# Reading a thioredoxin minibinder, side chain by side chain

A tryptophan sits on a loop just ahead of the two active-site cysteines of this thioredoxin from Clostridia, offering a broad aromatic face to a partner. Nearby are a run of acidic residues and a loop with accessible backbone groups. We start with a helical, 71-residue minibinder modelled against this surface.

Target sequence: MTPVTITKENFAELVERAEKPVLVDFWAPWCVYCRRIGPAVDQIAQQYDGQLVVGKVNIDEQPELEERFQVDTIPTLLLFRNGQAGEPLIAPGSKAQIVDWAGL

Starting binder: ESKVERFKRRLERVLIRVLKNGGKPTEDDYEMLELIENDVESADLSKEEKDDFYEEYQEVMEILRELEAAQ

Computed backbone of the complex, before any changes:
Amino acid sequence: MTPVTITKENFAELVERAEKPVLVDFWAPWCVYCRRIGPAVDQIAQQYDGQLVVGKVNIDEQPELEERFQVDTIPTLLLFRNGQAGEPLIAPGSKAQIVDWAGL
Amino acid sequence: ESKVERFKRRLERVLIRVLKNGGKPTEDDYEMLELIENDVESADLSKEEKDDFYEEYQEVMEILRELEAAQ
Repeated sequence: MTPVTITKENFAELVERAEKPVLVDFWAPWCVYCRRIGPAVDQIAQQYDGQLVVGKVNIDEQPELEERFQVDTIPTLLLFRNGQAGEPLIAPGSKAQIVDWAGL
Repeated sequence: ESKVERFKRRLERVLIRVLKNGGKPTEDDYEMLELIENDVESADLSKEEKDDFYEEYQEVMEILRELEAAQ
């Protein structure tokens, strides 16, 4: 499974009403570190398919989601369970860091 | 709303959190300001937009230093 694109229009269906946990990657095209960690996020989407859903929010296109979740810098990851986010992971450097933070 | 206004709102959110937590800036708060600055430098902003951001950035830094000194 590849990460899904999350927008303000589909957030309620894909994240708030999701039955499984949703890992959300807040990113932007200009962000070098976002592009560096992108493959790790993609690998997690594949490896843990069936255990969680992975989605990406492009903050350049989704200012309302950036503000709602108070994303002050990117990349920032949030893990949603039952529509509620836990503590953010700011600027992760590796797949292992993301896996440990998410409790996978 | 423009990209620079969104970056300035990130600065304001940091300041608001500091004020809500008793007005005591932490190292994490200053680190977040640095991360926001790094995002500004990576974004495709004009010199005028960056100058506008840094004017507010300096004001926020001064407020944080004053709060810290008042401890």

Every structure and every effect on binding here comes from computer prediction, and none is measured. A script chooses the replacements, and each variant is compared with the template, meaning the best design so far.

At the start, binder helix 1 lays basic side chains along the target's D60, E66 and D72. Helix 2 crosses the target's loop from D72 to I74, and both helices meet the tryptophan, W30.

## F7V

F7, on binder helix 1, rests against the target's W30. Replacing it with valine is computed to be unfavorable, and the complex can no longer be placed reliably. Valine is probably too short to cover the indole ring as phenylalanine does.

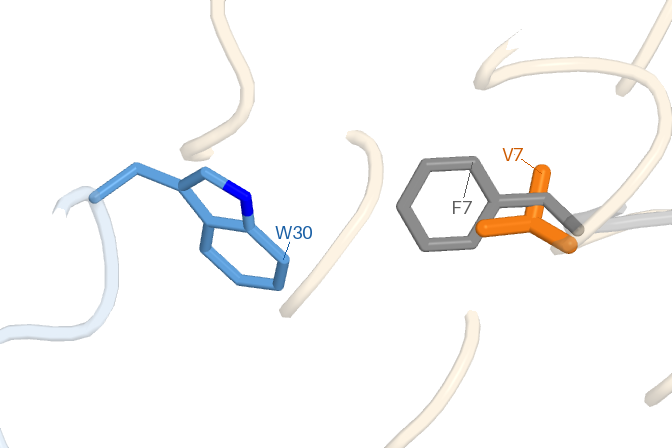
F7V overlaid on the template's pose near W30, with the old side chain gray, the new one orange and target residues blue. In every panel, a dashed line is a polar contact in that particular model; the discussion ignores those that don't recur across predictions.

## K3P and V14Q

On helix 1, K3 forms a salt bridge with the target's D60, while V14 only grazes its D72. Together the replacements give a predicted loss, with no dependable pose. Proline removes a charge and restricts the backbone, and glutamine adds polar bulk, so either could be responsible.

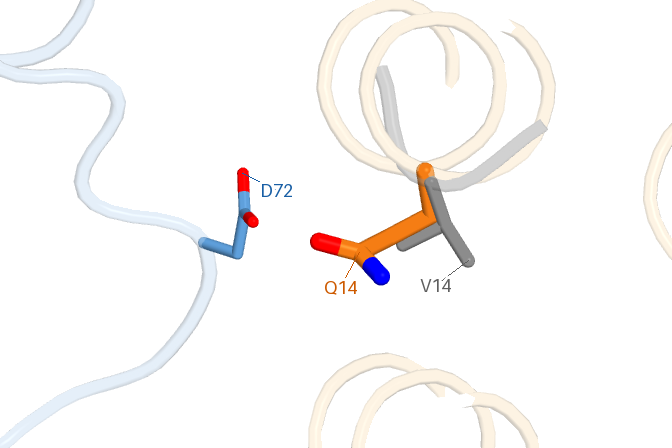
V14Q overlaid on the template's pose beside the target's D72.

## R10G

R10, midway along helix 1, pairs with the target's E66, lies against D72 and hydrogen bonds to that residue's backbone. With glycine here, the binder is predicted to bind worse and its position becomes uncertain. Losing a long, positive side chain between two acids is the likely cause.

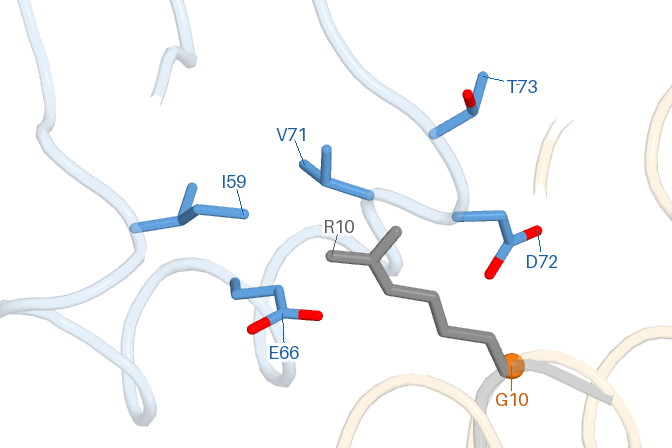
R10G overlaid on the template's pose, with target residues including E66 and D72.

## D39N

D39, on helix 2, touches the target's W30 and T73 and hydrogen bonds to T73 and the backbone of I74. With asparagine, the modelled interaction gets stronger, and this variant becomes the template.

N39 keeps those contacts, and the backbone of binder L35 gains a hydrogen bond to T73. A neutral amide is probably cheaper to bury than a carboxylate, and it can donate hydrogen bonds as well as accept them.

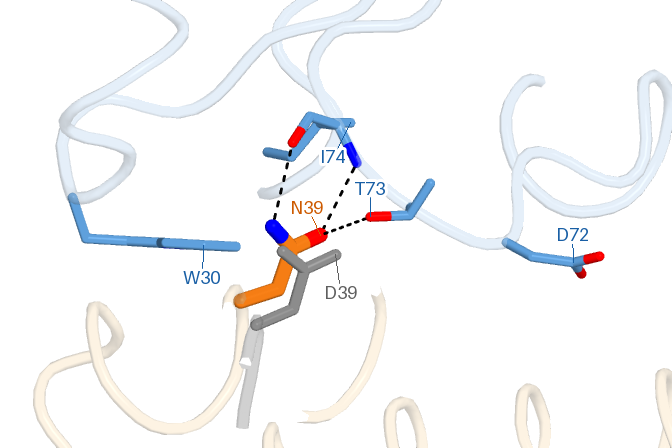
D39N among the target's W30, D72, T73 and I74.

## R10E and M32Q

R10 bridges to the target's E66 and leans on D72; M32, on helix 2, covers D72 and T73. This variant brings a large predicted loss and no trustworthy pose. Glutamate between two acids should be repelled, which fits the R10G result, though the more polar residue at 32 may contribute.

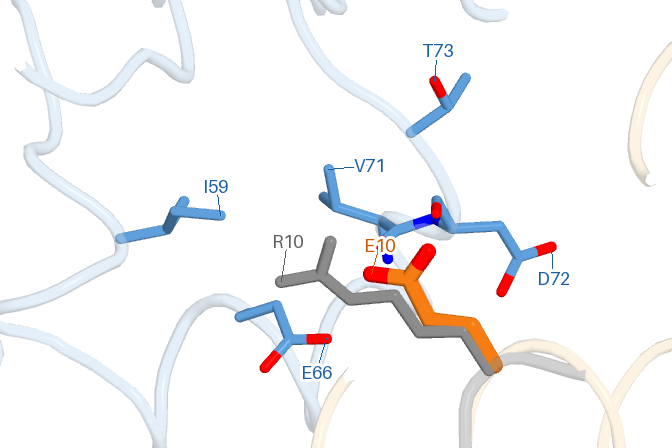
R10E overlaid on the template's pose near the target's E66, V71 and D72.

## R6L and N39G

R6, on helix 1, forms a salt bridge with the target's E66, touches P63 and hydrogen bonds to the backbone of I59. N39 links W30, T73 and I74. Replacing both is computed to be strongly unfavorable, leaving the binding geometry unresolved. Both helices lose polar side chains at once, so the cost cannot be assigned to either.

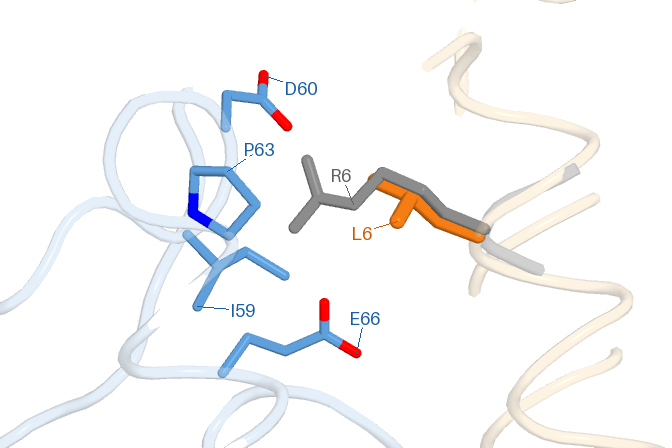
R6L overlaid on the template's pose by the target's I59, D60, P63 and E66.

## N39V

This variant changes only N39, with its hydrogen bonds to the target's T73 and I74. The modelled interaction gets weaker, and no clear pose emerges. Valine is similar in size, but its side chain cannot hydrogen bond, suggesting that the position needs polarity as well as shape.

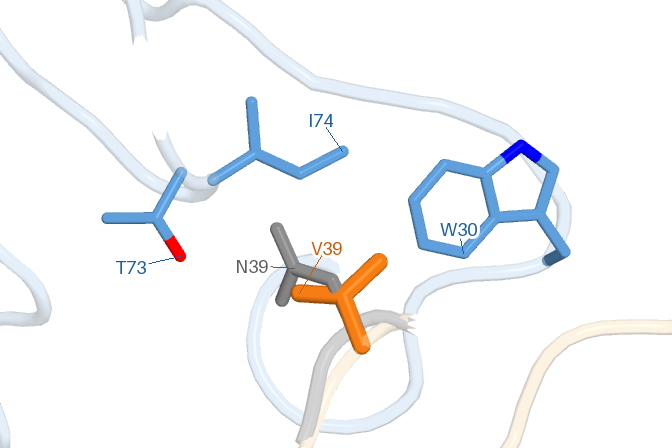
N39V overlaid on the template's pose beside the target's W30, T73 and I74.

## N39Y and A43L

N39 and A43, in the loop after helix 2, both lie against the target's W30. Enlarging them gives a predicted loss, without a settled arrangement to inspect. Crowding around the tryptophan is plausible, as is the loss of the asparagine's hydrogen bonds.

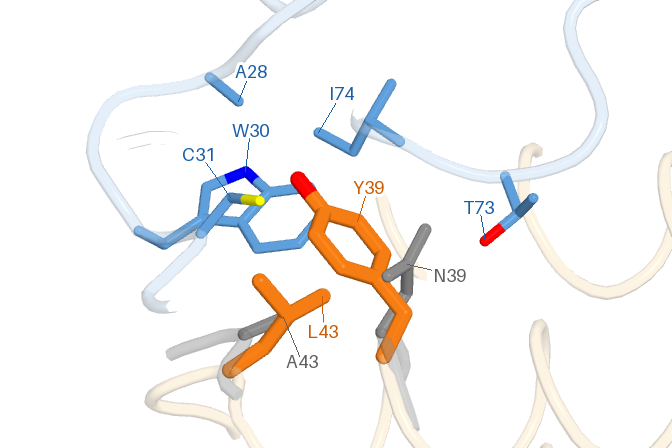
N39Y and A43L overlaid on the template's pose, with target residues including W30, T73 and I74.

## R13K

R13, on helix 1, bridges the target's E66 and D72, rests on Q70 and hydrogen bonds to the backbone of V71. The lysine variant is predicted to bind worse, and its placement is doubtful. Since the charge is unchanged, arginine's reach and broad guanidinium group probably matter for engaging these partners together.

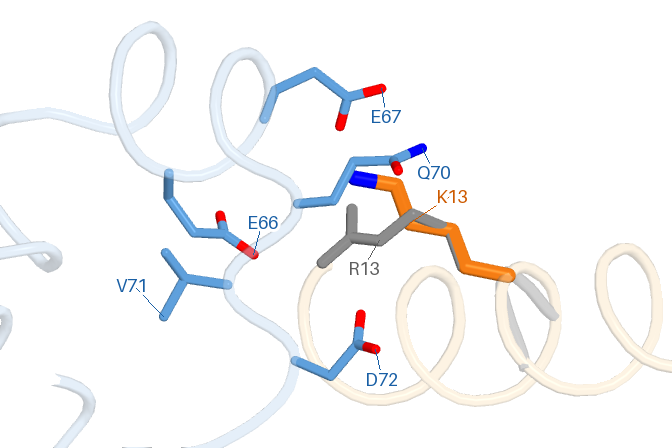
R13K overlaid on the template's pose near the target's E66, Q70, V71 and D72.

## R6G

This time R6, which reaches the target's I59, P63 and E66, is replaced alone. The result is a large predicted gain, and the variant becomes the template.

G6 makes no lasting contact with the target, while binder V14 now settles against D72. The contacts do not explain so large a gain. Perhaps removing bulk lets helix 1 seat better, a benefit the earlier leucine might not have offered.

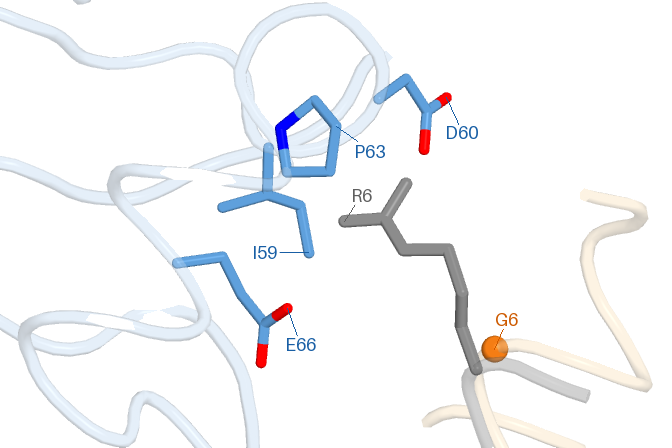
R6G beside the target's I59, D60, P63 and E66.

## S42Q

S42, at the end of helix 2, hydrogen bonds to the backbone of the target's W30 and V32. Glutamine leaves predicted binding about the same, so the template keeps serine. Q42 retains the bond to V32 and rests against that residue but gives up the bond to W30, apparently an even trade.

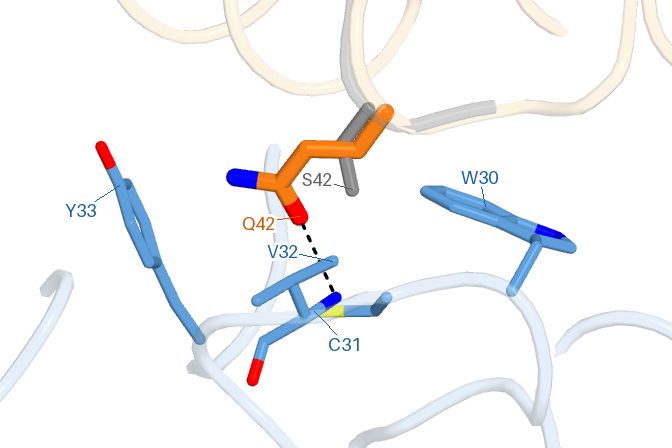
S42Q next to the target's W30, C31, V32 and Y33.

## I36M and N38D

On helix 2, I36 sits against the target's D72, while N38 has no consistent partner. The pair of replacements is computed to be favorable, and both enter the template.

M36 only brushes D72 and T73, but D38 now lies against the target's Y33. That added contact may help, although the flexible methionine could also ease the fit.

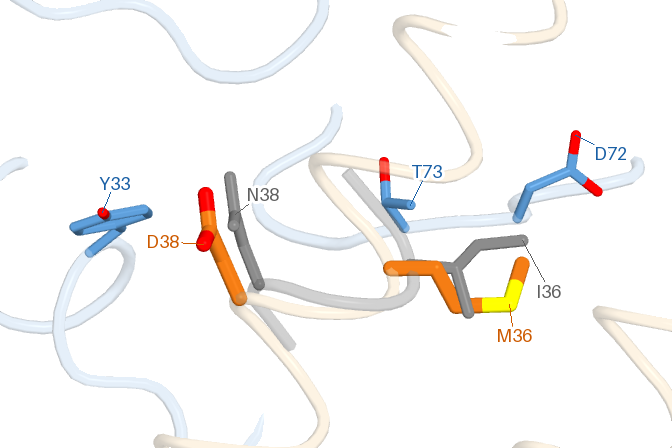
I36M and N38D with the target's Y33, D72 and T73.

## D38N and S42G

D38 contacts the target's Y33, and S42 now rests against V32. With asparagine and glycine in their places, the modelled interaction gets weaker.

N38 keeps only slight contact with Y33, and G42 scarcely reaches W30 and V32. This fits a useful role for D38, but glycine may also loosen the end of the helix.

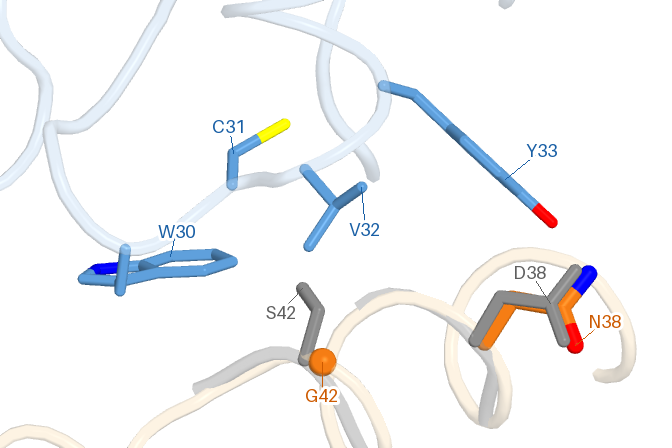
D38N and S42G near the target's W30, V32 and Y33.

## M32I and D44P

M32 spans the target's D72, T73 and I90, whereas D44, in the loop after helix 2, has no regular contact. The variant is predicted to bind better and takes over as the template.

I32 keeps D72 and I90, and P44 meets W30. Binder K3 regains its salt bridge to D60, while N39 stops resting on T73. Proline rings sit well against tryptophan and can stiffen a loop, but isoleucine may share the credit.

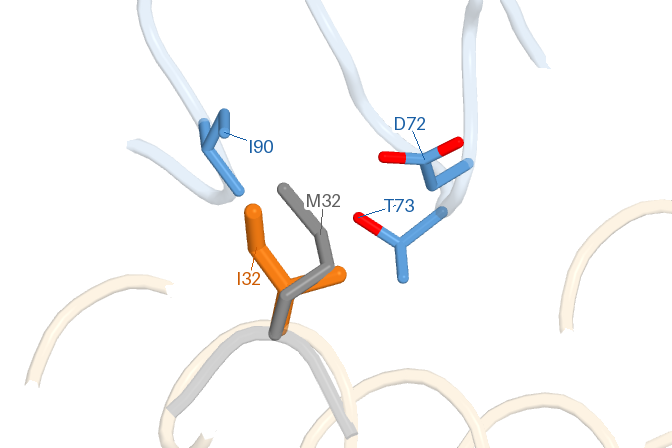
M32I beside the target's D72, T73 and I90.

## E31F and S42Q

E31, on helix 2, has no stable contact with the target, and S42 now just skims its W30 and V32. These replacements make no real difference to predicted binding, and neither is kept.

F31 only grazes I90, and Q42 again touches V32 and bonds to its backbone. Binder E1 also comes near the like-charged E66, so small benefits and costs may cancel.

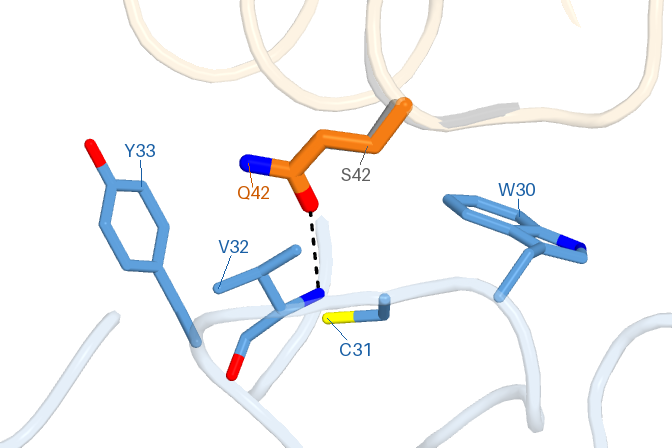
S42Q with the target's W30, C31, V32 and Y33.

## K3M and V40G

K3 pairs with the target's D60, while V40, on helix 2, makes no sustained target contact. A large predicted loss follows.

M3 makes only glancing contact with W30 and D60, and G40 still has no partner, though binder N39 gains a hydrogen bond to T73. The missing salt bridge is one candidate cause; a glycine destabilizing helix 2 is another.

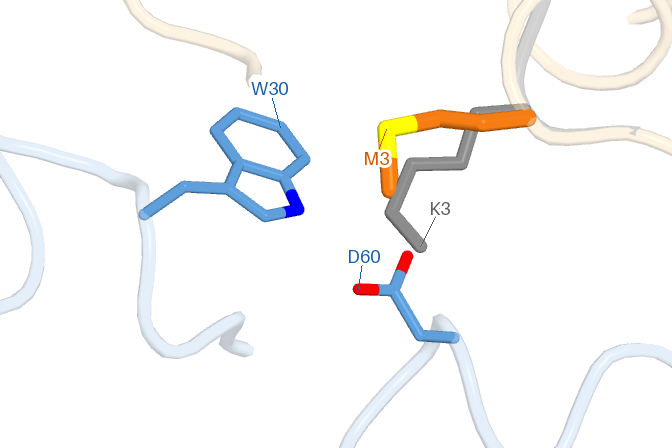
K3M near the target's W30 and D60.

## D52E

D52 lies on helix 3, clear of the target. Predicted binding is essentially unchanged with glutamate, and the template stays. E52 is also out of contact and carries the same charge, so little effect would be expected.

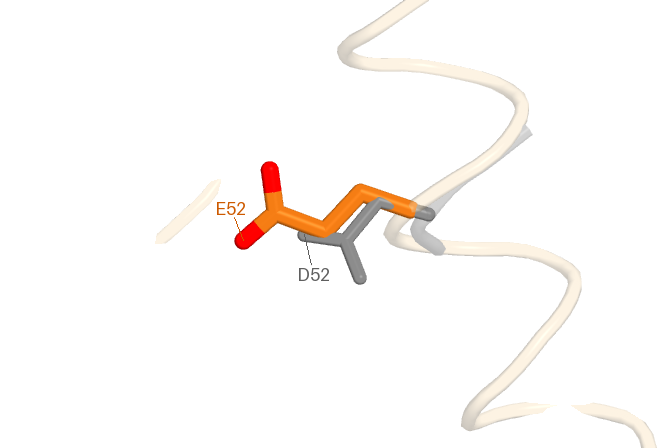
D52E, with no target residue close enough to draw.

## R9Q and L35I

R9, on helix 1, forms a salt bridge with the target's E66, and L35, on helix 2, nestles among Y33, T73 and A91. The combination is computed to be unfavorable.

Q9 loses touch with the target. I35 keeps leucine's partners, but binder I32 leaves I90 as M36 comes against T73. The lost charge pair and the shifted packing could each contribute.

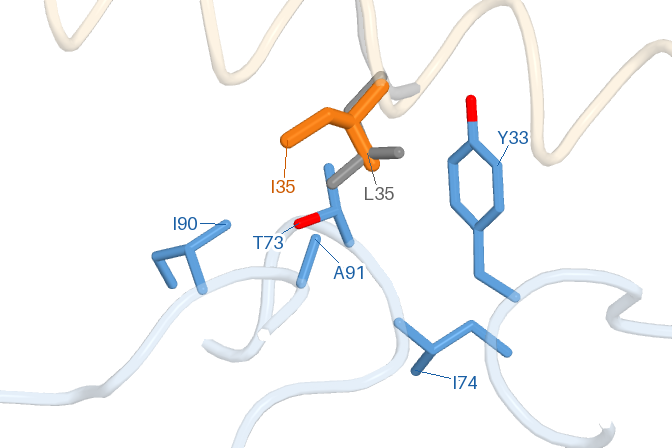
L35I among the target's Y33, T73, I74, I90 and A91.

## The final design

The best design is the template established by M32I and D44P, which also carries R6G, I36M, N38D and D39N. It is predicted to bind far better than the start, with a confidently modelled interface.

Final binder: ESKVEGFKRRLERVLIRVLKNGGKPTEDDYEILELMEDNVESAPLSKEEKDDFYEEYQEVMEILRELEAAQ

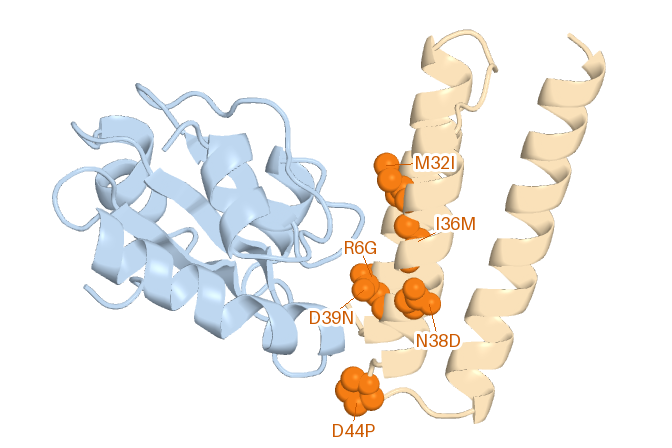
The final complex, with the target pale blue, the binder pale orange and side chains that differ from the start as orange spheres.

## What this target wants

The predictions favor positive side chains along helix 1, facing the target's acids. R10 and R13 have the clearest support, with arginine preferred over lysine at 13. K3 pairs with D60, R9 with E66 and R17 with D72, though none is tested alone. Position 6 is the exception: glycine is strongly favored over an arginine that looks well connected.

Around the target's W30, the models favor a large aromatic at binder position 7 and a neutral, hydrogen-bonding asparagine at 39, which also reaches the backbone of I74. A43 and P44 complete that enclosure. Along helix 2, the nonpolar I32, L35 and M36 cover the target's Y33, D72, T73, I90 and A91, with D38 beside Y33, although the evidence for these choices comes from paired replacements. Position 42 accepts serine or glutamine.

The predictions argue against shrinking F7, stripping positive charge from position 10, and putting a hydrophobic side chain at 39. Glycine is no general remedy either: apart from position 6, every variant that introduces it is predicted to bind worse.